The target was the RNA-binding protein Hfq from Bacillaceae: MVEIQNVFLEELKKNQTNVTVFTTNGVQLRGTIQNFDKFCVVLSVNGKQQLLFKHAISTISPQTPVQIHQQK

The starting design was an 88-residue minibinder: SNSQRYVFRFIDDDGEREAYIVRFEETDDPDTLRLTVFAVDPDAVDDESSEEEVLSMPVPREEADSILRGAMESLAGFPGASAEEVDD

This is the structural model for those sequences.
């Protein structure tokens, strides 16, 4: 079974949806998801890469609503 | 050396001790480094058999310092958060 957070992140990466990432210490990073894995997310912020450990991410807020669809 | 390695440590929200190795390795392109991230046993960071590669991607050389600073800043507030450069 695919975890919902994996589907959410994959959809954001696939569509290059602009997101705001809020870290647990209150930093806001705006950009697109370039890569992610079990423990890490890489954002492109103004064309520059930022490495974030998932433990440090409080919220990923898409600029537009993400539609999570399962094939029927 | 041709690579830079950093050990990141912190205690997560579940109280688990975490450790990661972040490496920047030279490539054939002098403007590009390879960023690799390994999850490692916090009690055996020198033991290569415990390393699990979780990410590998090319990055511009000029971005390596900001990537490291951003990663450490994102851990601010976690107990035991640190980053140490490891000599080759």

All structures and binding outcomes described here were computed, and none was measured at the bench.

The site lay across the target's strands, from Asn35 to Val42 and from Lys48 to Phe53, and took in the loop residues Asn25 and Phe39 and the helical His55 and Ala56. The binder's strands covered target Phe39, Leu51, Phe53 and His55, while its helix ran alongside target Lys48 to Phe53. Each variant was made from the best design so far, called the reference, and compared with it.

When E63W/S74N was put into the binder, predicted affinity for the target fell. In the binder's helix, Glu63 had rested against target Lys48 and hydrogen-bonded to the backbone of Gln49, while Ser74 had grazed target Asn25, Leu52, Phe53 and Ala56. The variant could not be placed reliably and was dropped. Tryptophan may have been a poor substitute for a flexible polar side chain, but either edit could have been responsible.

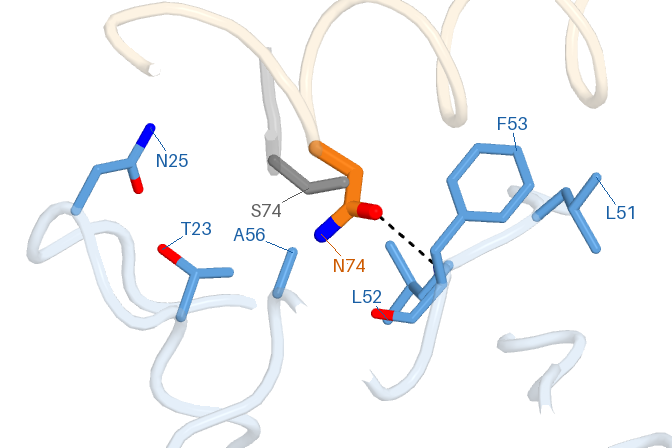
S74N near target Thr23, Asn25, Leu51, Leu52, Phe53 and Ala56, with the old side chain gray, the new one orange and target residues blue. Here and below, any dashes link polar atoms that lie close in one sampled model; the discussion ignores those that don't recur across predictions.

Introducing Y20I/A71E lowered the binder's predicted affinity, so the reference stood. Binder Tyr20, on the second strand, had lain against target Phe39 and Phe53, and binder Ala71, in the helix, against target Leu51. No dependable model of the complex emerged. Removing an aromatic ring and bringing a carboxylate to this nonpolar patch were both plausible costs.

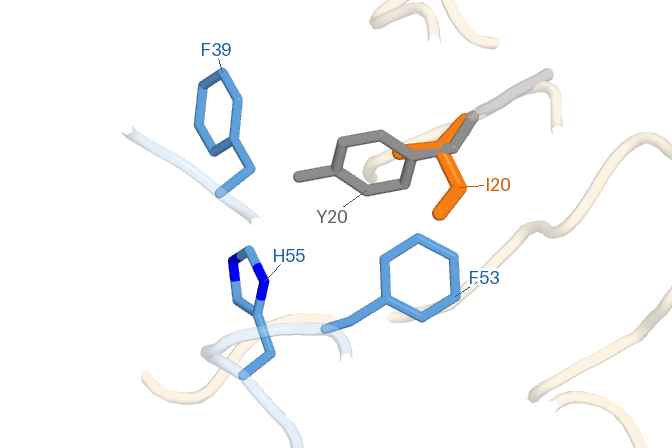
Y20I, with the variant laid onto the earlier design's pose, beside target Phe39, Phe53 and His55.

Introduced into the second strand, E18R was a neutral change for predicted binding. Glu18 had only brushed target His55, whereas the longer arginine lay against it, and binder Tyr20 gained packing and a hydrogen bond with the same histidine. These extra contacts brought no clear benefit, and the edit was not kept.

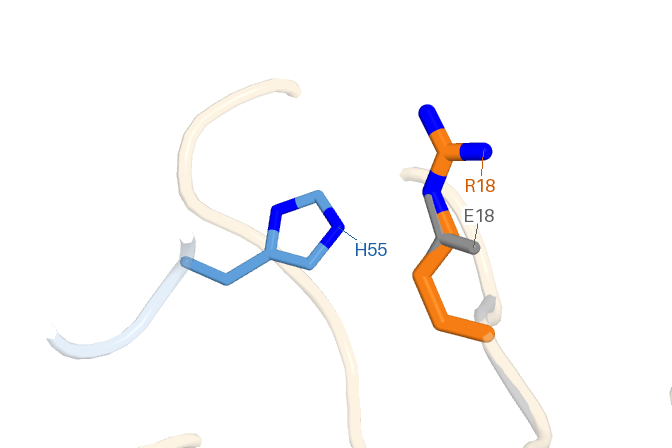
E18R beside target His55.

The V54H/G70S variant was predicted to bind more tightly than the reference, and replaced it. In a binder loop, Val54 had leaned on target Phe39, while His54 merely skimmed Asp37. In the helix, Gly70 had made little contact, but Ser70 met target Gln50 and hydrogen-bonded to the backbone of Leu51. Binder Ala71 gained a backbone-to-backbone hydrogen bond with target Leu51 and contact with Phe53, and binder Glu53 reached target Lys38. A small hydroxyl fastening the helix to the target strand was a likely explanation, although the serine was never tested alone.

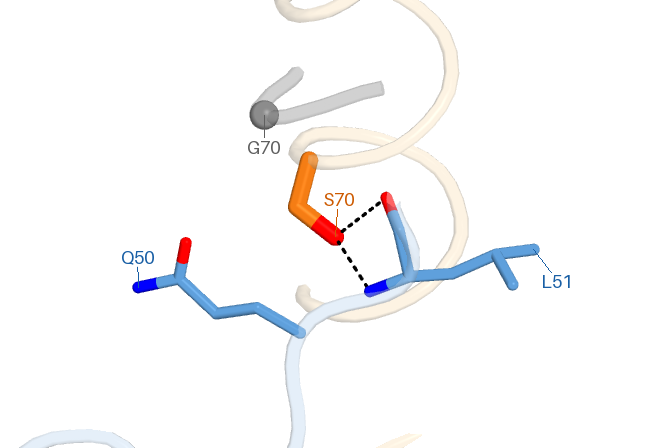
G70S beside target Gln50 and Leu51.

H54G, applied to this new reference, yielded a still tighter binder in the prediction and was carried forward. Gly54 only grazed target Asp37 and Phe39, while binder Glu53 lost contact with target Lys38, and binder Leu55 with target Asn35. The contacts did not explain the gain. Glycine allows backbone angles that other residues disfavor, so it may have relaxed the loop.

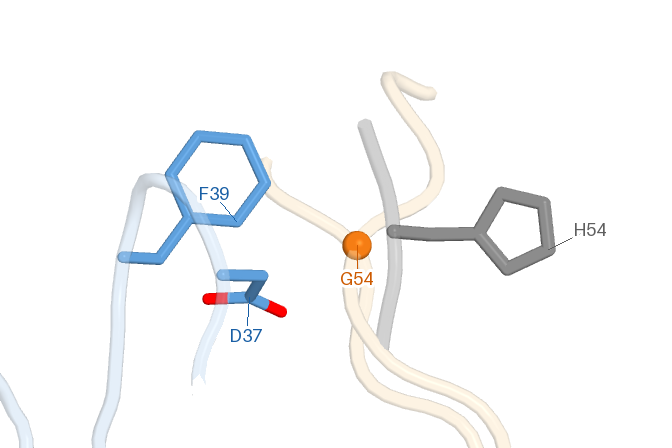
H54G near target Asp37 and Phe39.

When F8W/E52D went into the binder, computed affinity fell sharply, and the pair was discarded. On the first strand, Trp8 met target Phe53 as Phe8 had. In the loop, Asp52 preserved Glu52's salt bridge to target Lys38 and its contact with Phe39. With the partners unchanged, the cause was unclear, though a bulkier ring or a shorter acid might have reached them only under strain.

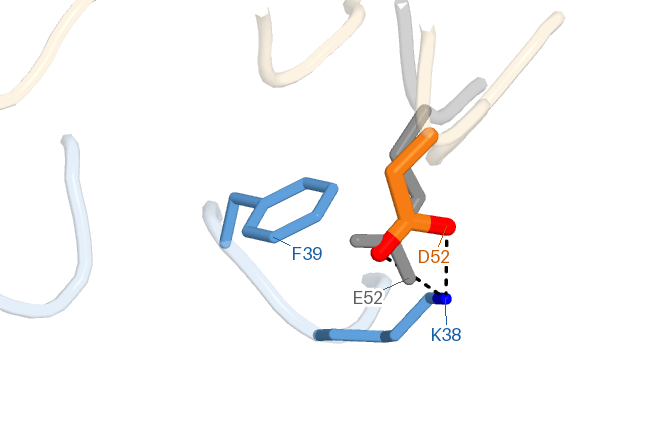
E52D beside target Lys38 and Phe39.

Introducing M57E/A71W greatly lowered predicted affinity, and neither edit was kept. Met57, on the binder's fourth strand, had covered target Asn35 and Val42, whereas Glu57 only hydrogen-bonded to Asn35. Trp71 retained the backbone bond to target Leu51 and spread over Cys40, Leu51, Leu52 and Phe53, and binder Ser74 bonded to the backbone of Phe53. However, binder Phe8 lost target Phe53, Phe10 shifted onto it from His55, and Asp12 lost His55 too. The large indole may have disturbed the seating of the first strand, although the lost methionine could also have mattered.

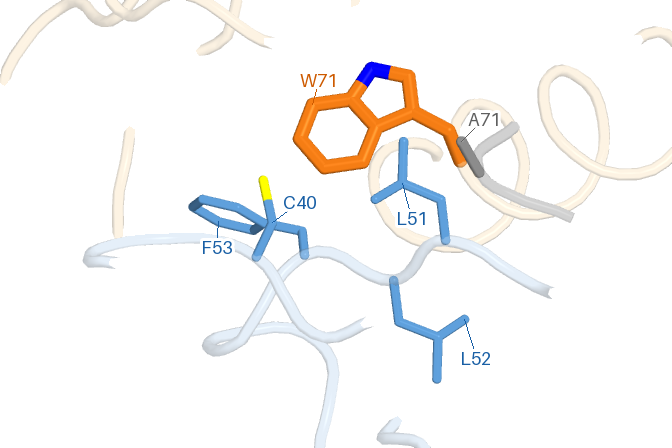
A71W among target Cys40, Leu51, Leu52 and Phe53.

Near the binder's C-terminus, D87N was neutral for modelled binding and was not adopted. Neither the acid nor the amide made lasting contact with the target, consistent with this charge mattering little.

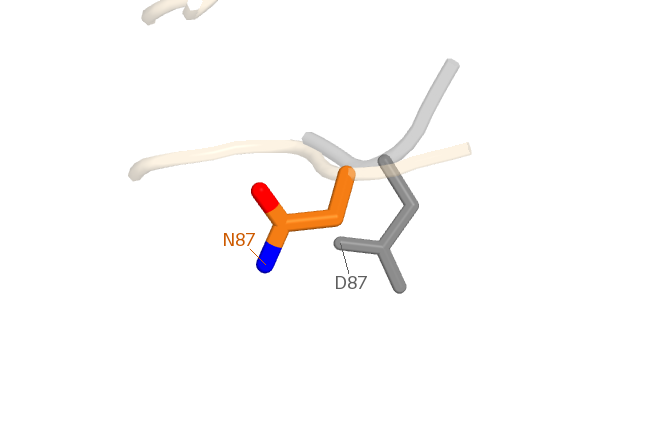
D87N, with no target residue close enough to be drawn.

The S74M variant was expected to bind less tightly than the reference, which stayed in place. Binder Ser74 had sat against target Leu52. Methionine kept that contact, reached Thr23 and made a backbone hydrogen bond to Asn25. Yet binder Ile67 and Ala71 both came away from target Leu51, and Ala71 lost its backbone bond there. The longer side chain apparently gained local contacts at the expense of the helix's fit.

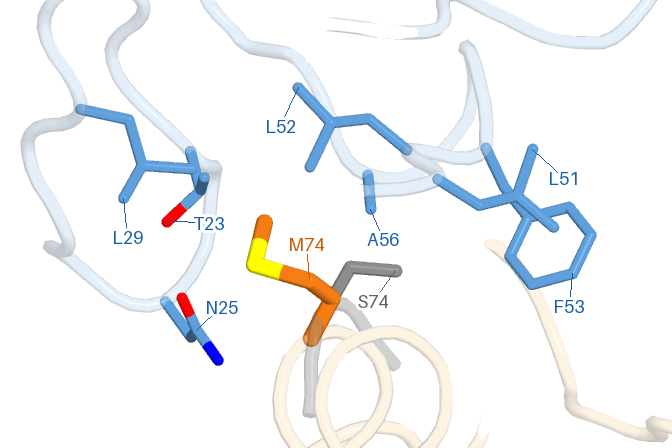
S74M near target Thr23, Asn25, Leu29, Leu51, Leu52, Phe53 and Ala56.

E52W/F78N, applied to the binder's loops, yielded a looser predicted binder and was set aside. Trp52 still touched target Phe39 but could not replace the glutamate's salt bridge to Lys38. Asn78 gave up the phenylalanine's hold on target His55 and Ala56. Either loss could have outweighed the new contact of binder Phe10 with target Phe53 and the new backbone bond from binder Ser74 to target Asn25.

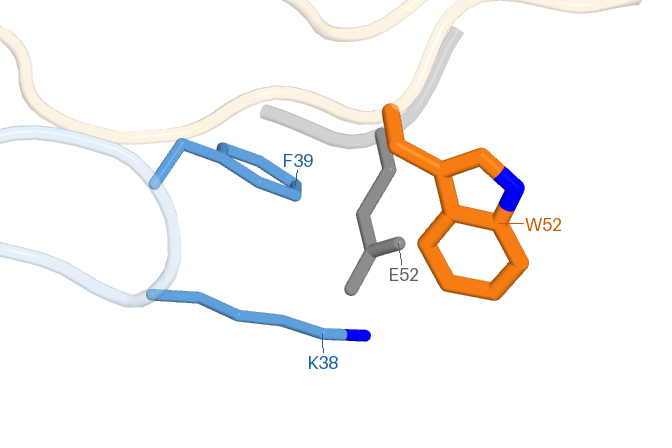
E52W beside target Lys38 and Phe39.

When F10A/G77Y was put into the binder, modelled affinity dropped, and the reference was retained. Trimming Phe10 to alanine removed its contact with target His55. In the loop after the helix, Tyr77 lay against target Asn25, which glycine had scarcely reached, but binder Glu73 lost its backbone hydrogen bond to that residue. The added ring seemingly did not repay these losses.

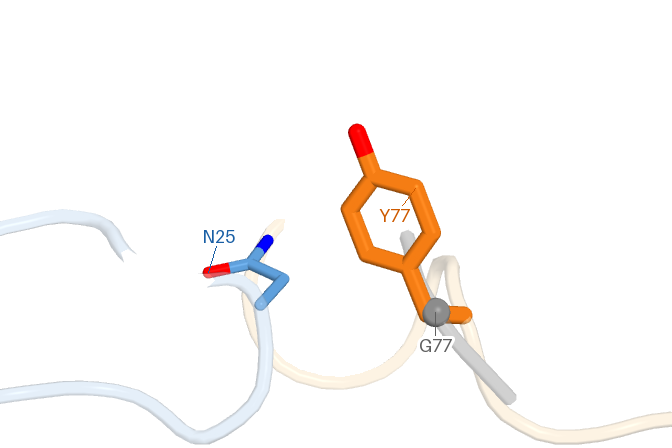
G77Y beside target Asn25.

Introducing M57V/I67T cut predicted affinity severely, and the variant was rejected. Val57 kept contact with target Asn35 but lacked methionine's reach to Val42. Thr67 only brushed target Gln49 and Leu51, against which isoleucine had been seated. Both edits removed nonpolar bulk, so thinner packing over the target's strands was the probable cause.

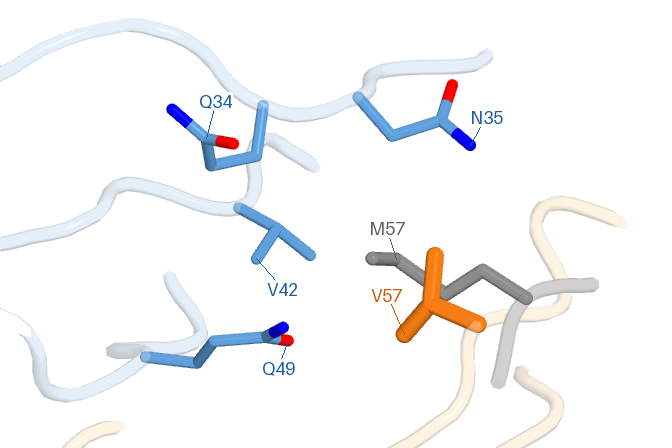
M57V near target Gln34, Asn35, Val42 and Gln49.

Introduced into the loop before the fourth strand, L55E/S56Y was an improvement for predicted binding and became the reference. Leu55 had touched target Phe36, Asp37, Cys40 and Val42. Glu55 kept only the contact with Asp37 and the backbone hydrogen bond to it, while Tyr56 lost serine's faint contact with Asn35. Nearby, binder Val22 moved from target Leu51 to Phe53, binder Val37 from Leu51 to Phe39, and binder Met57 from Val42 to Phe36. An acid beside an acid was no obvious advantage, so the gain may have come from this wider repacking.

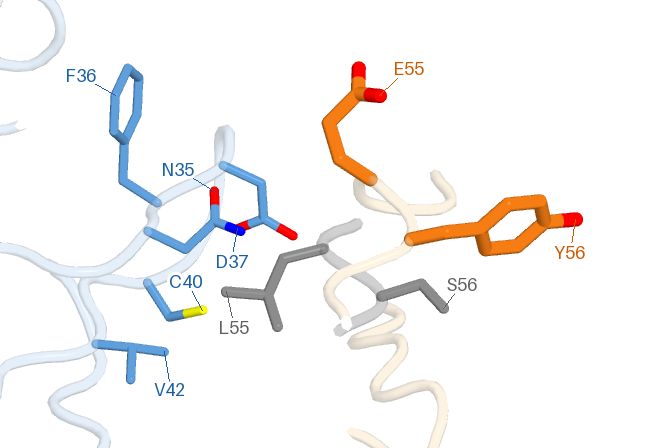
L55E/S56Y near target Asn35, Phe36, Asp37, Cys40 and Val42.

The Y56S/E63Q variant was predicted to bind more tightly again, and both edits were carried forward. Position 56 returned to serine and remained free of the target. Gln63 kept glutamate's contacts with target Lys48 and Gln49, including the bond to the Gln49 backbone, and added a hydrogen bond to the backbone of Gly47. Binder Met57 also reached target Asp37. Unlike a carboxylate, an amide can donate hydrogen bonds to backbone carbonyls, which made Gln63 the likelier contributor, though it was not tested separately.

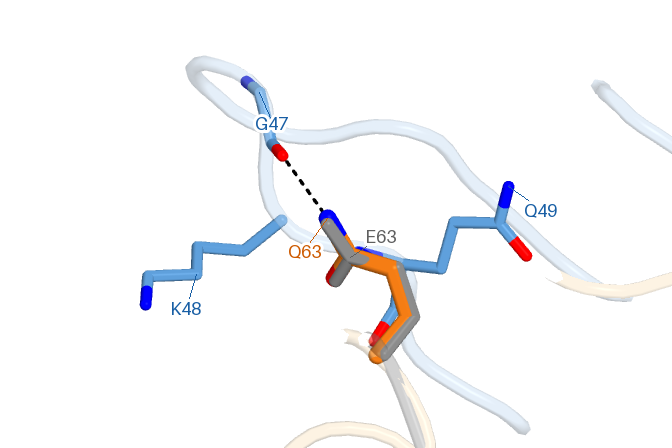
E63Q beside target Gly47, Lys48 and Gln49.

Q4R, applied to the first strand, yielded a binder computed to be about equivalent to the reference and was left out. Neither side chain engaged the target steadily, so the added charge had no evident partner.

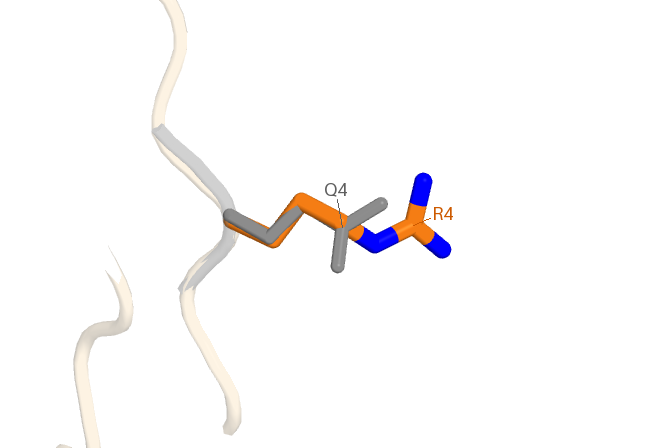
Q4R, with no target residue near enough to be shown.

When A71K was put into the helix, predicted affinity fell steeply, and the edit was rejected. Ala71 had nestled against target Leu51 and Phe53 while bonding to Leu51 backbone to backbone, and with lysine there was no trustworthy placement of the binder. This single edit suggested that so close and nonpolar a spot could not house a long, charged side chain. The earlier paired variants carrying glutamate or tryptophan here also fitted a need for something small.

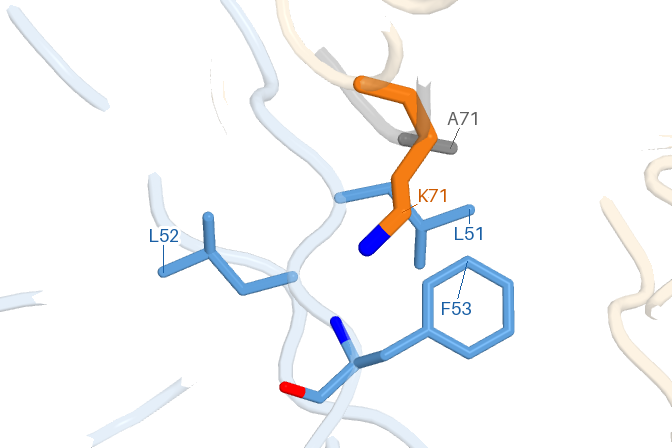
A71K near target Leu51, Leu52 and Phe53.

Introducing A64M left predicted affinity about where it was, and the reference was unchanged. Although it neighbored Gln63 in the binder's helix, position 64 made no persistent target contact as either alanine or methionine.

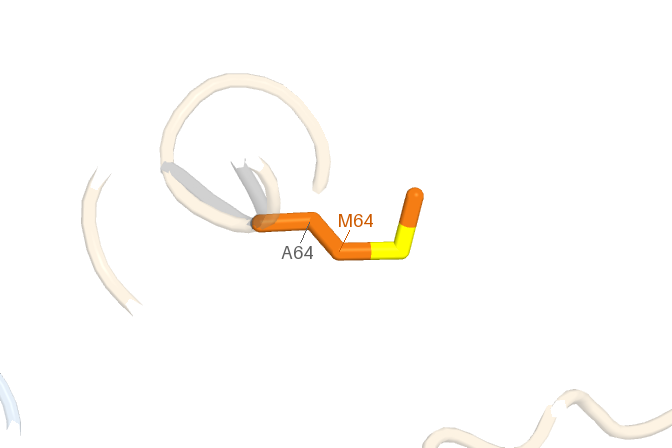
A64M, with no target residue within drawing range.

Introduced together, V37Y/I67Q was a large setback for predicted binding and was not kept. Val37, on the binder's third strand, had contacted target Phe39, and binder Ile67 had covered target Gln49 and Leu51. The variant's position on the target was too uncertain to interpret. Tyrosine may have crowded the interface, and glutamine, like threonine before it, may have been too polar for position 67.

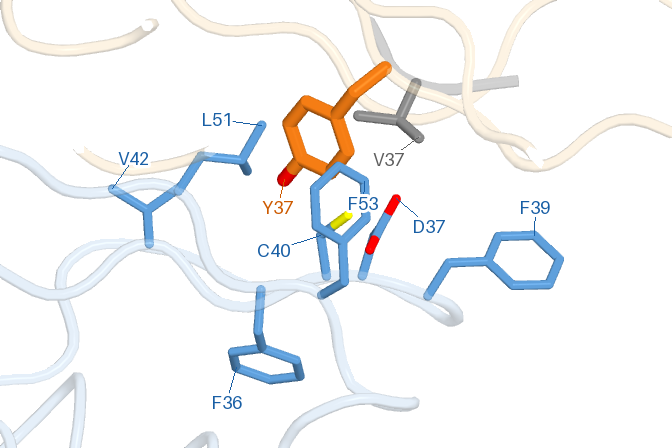
V37Y near target Phe36, Asp37, Phe39, Cys40, Val42, Leu51 and Phe53.

The best design overall was therefore the reference left by Y56S/E63Q. It differed from the start by V54G/L55E/E63Q/G70S and was predicted to bind far better, with a confidently modelled interface.

Its sequence was: SNSQRYVFRFIDDDGEREAYIVRFEETDDPDTLRLTVFAVDPDAVDDESSEEEGESMPVPREQADSILRSAMESLAGFPGASAEEVDD

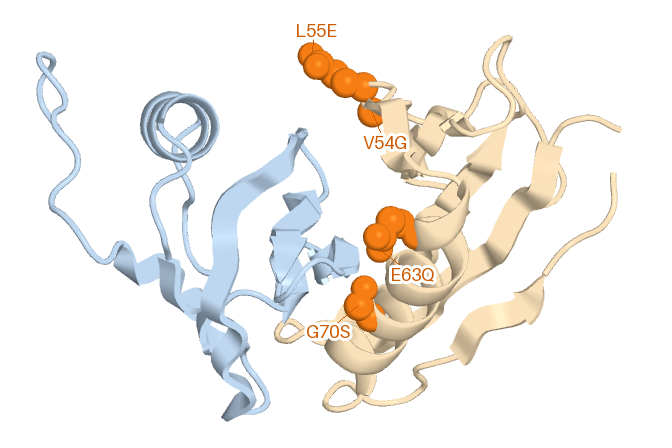
The whole final complex, with the target pale blue, the binder pale orange and the side chains that differ from the start as orange spheres.

Taken together, the predictions favored a binder helix held close to the target backbone from Gly47 to Leu51. Binder Gln63, Ser66 and Ser70 supplied neutral hydrogen-bonding groups, Ile67 supplied nonpolar bulk, and small residues at 71 and 74 appeared to let the helix settle. Over target Phe39, Phe53 and His55, the favored surface was aromatic and aliphatic, built from binder Phe8, Phe10, Tyr20, Val22, Val37, Ala39, Leu75 and Phe78. Along target Asn35 to Phe39, the models preferred a binder with Met57 and a loop carrying Gly54, Glu55 and Glu52, the last paired with target Lys38. They disfavored bulk or charge at binder position 71, a long side chain at 74, and variants that shortened Met57, made Ile67 polar or stripped the interface of an aromatic ring. Edits away from the interface brought no predicted gain, and added contacts were no guarantee of one.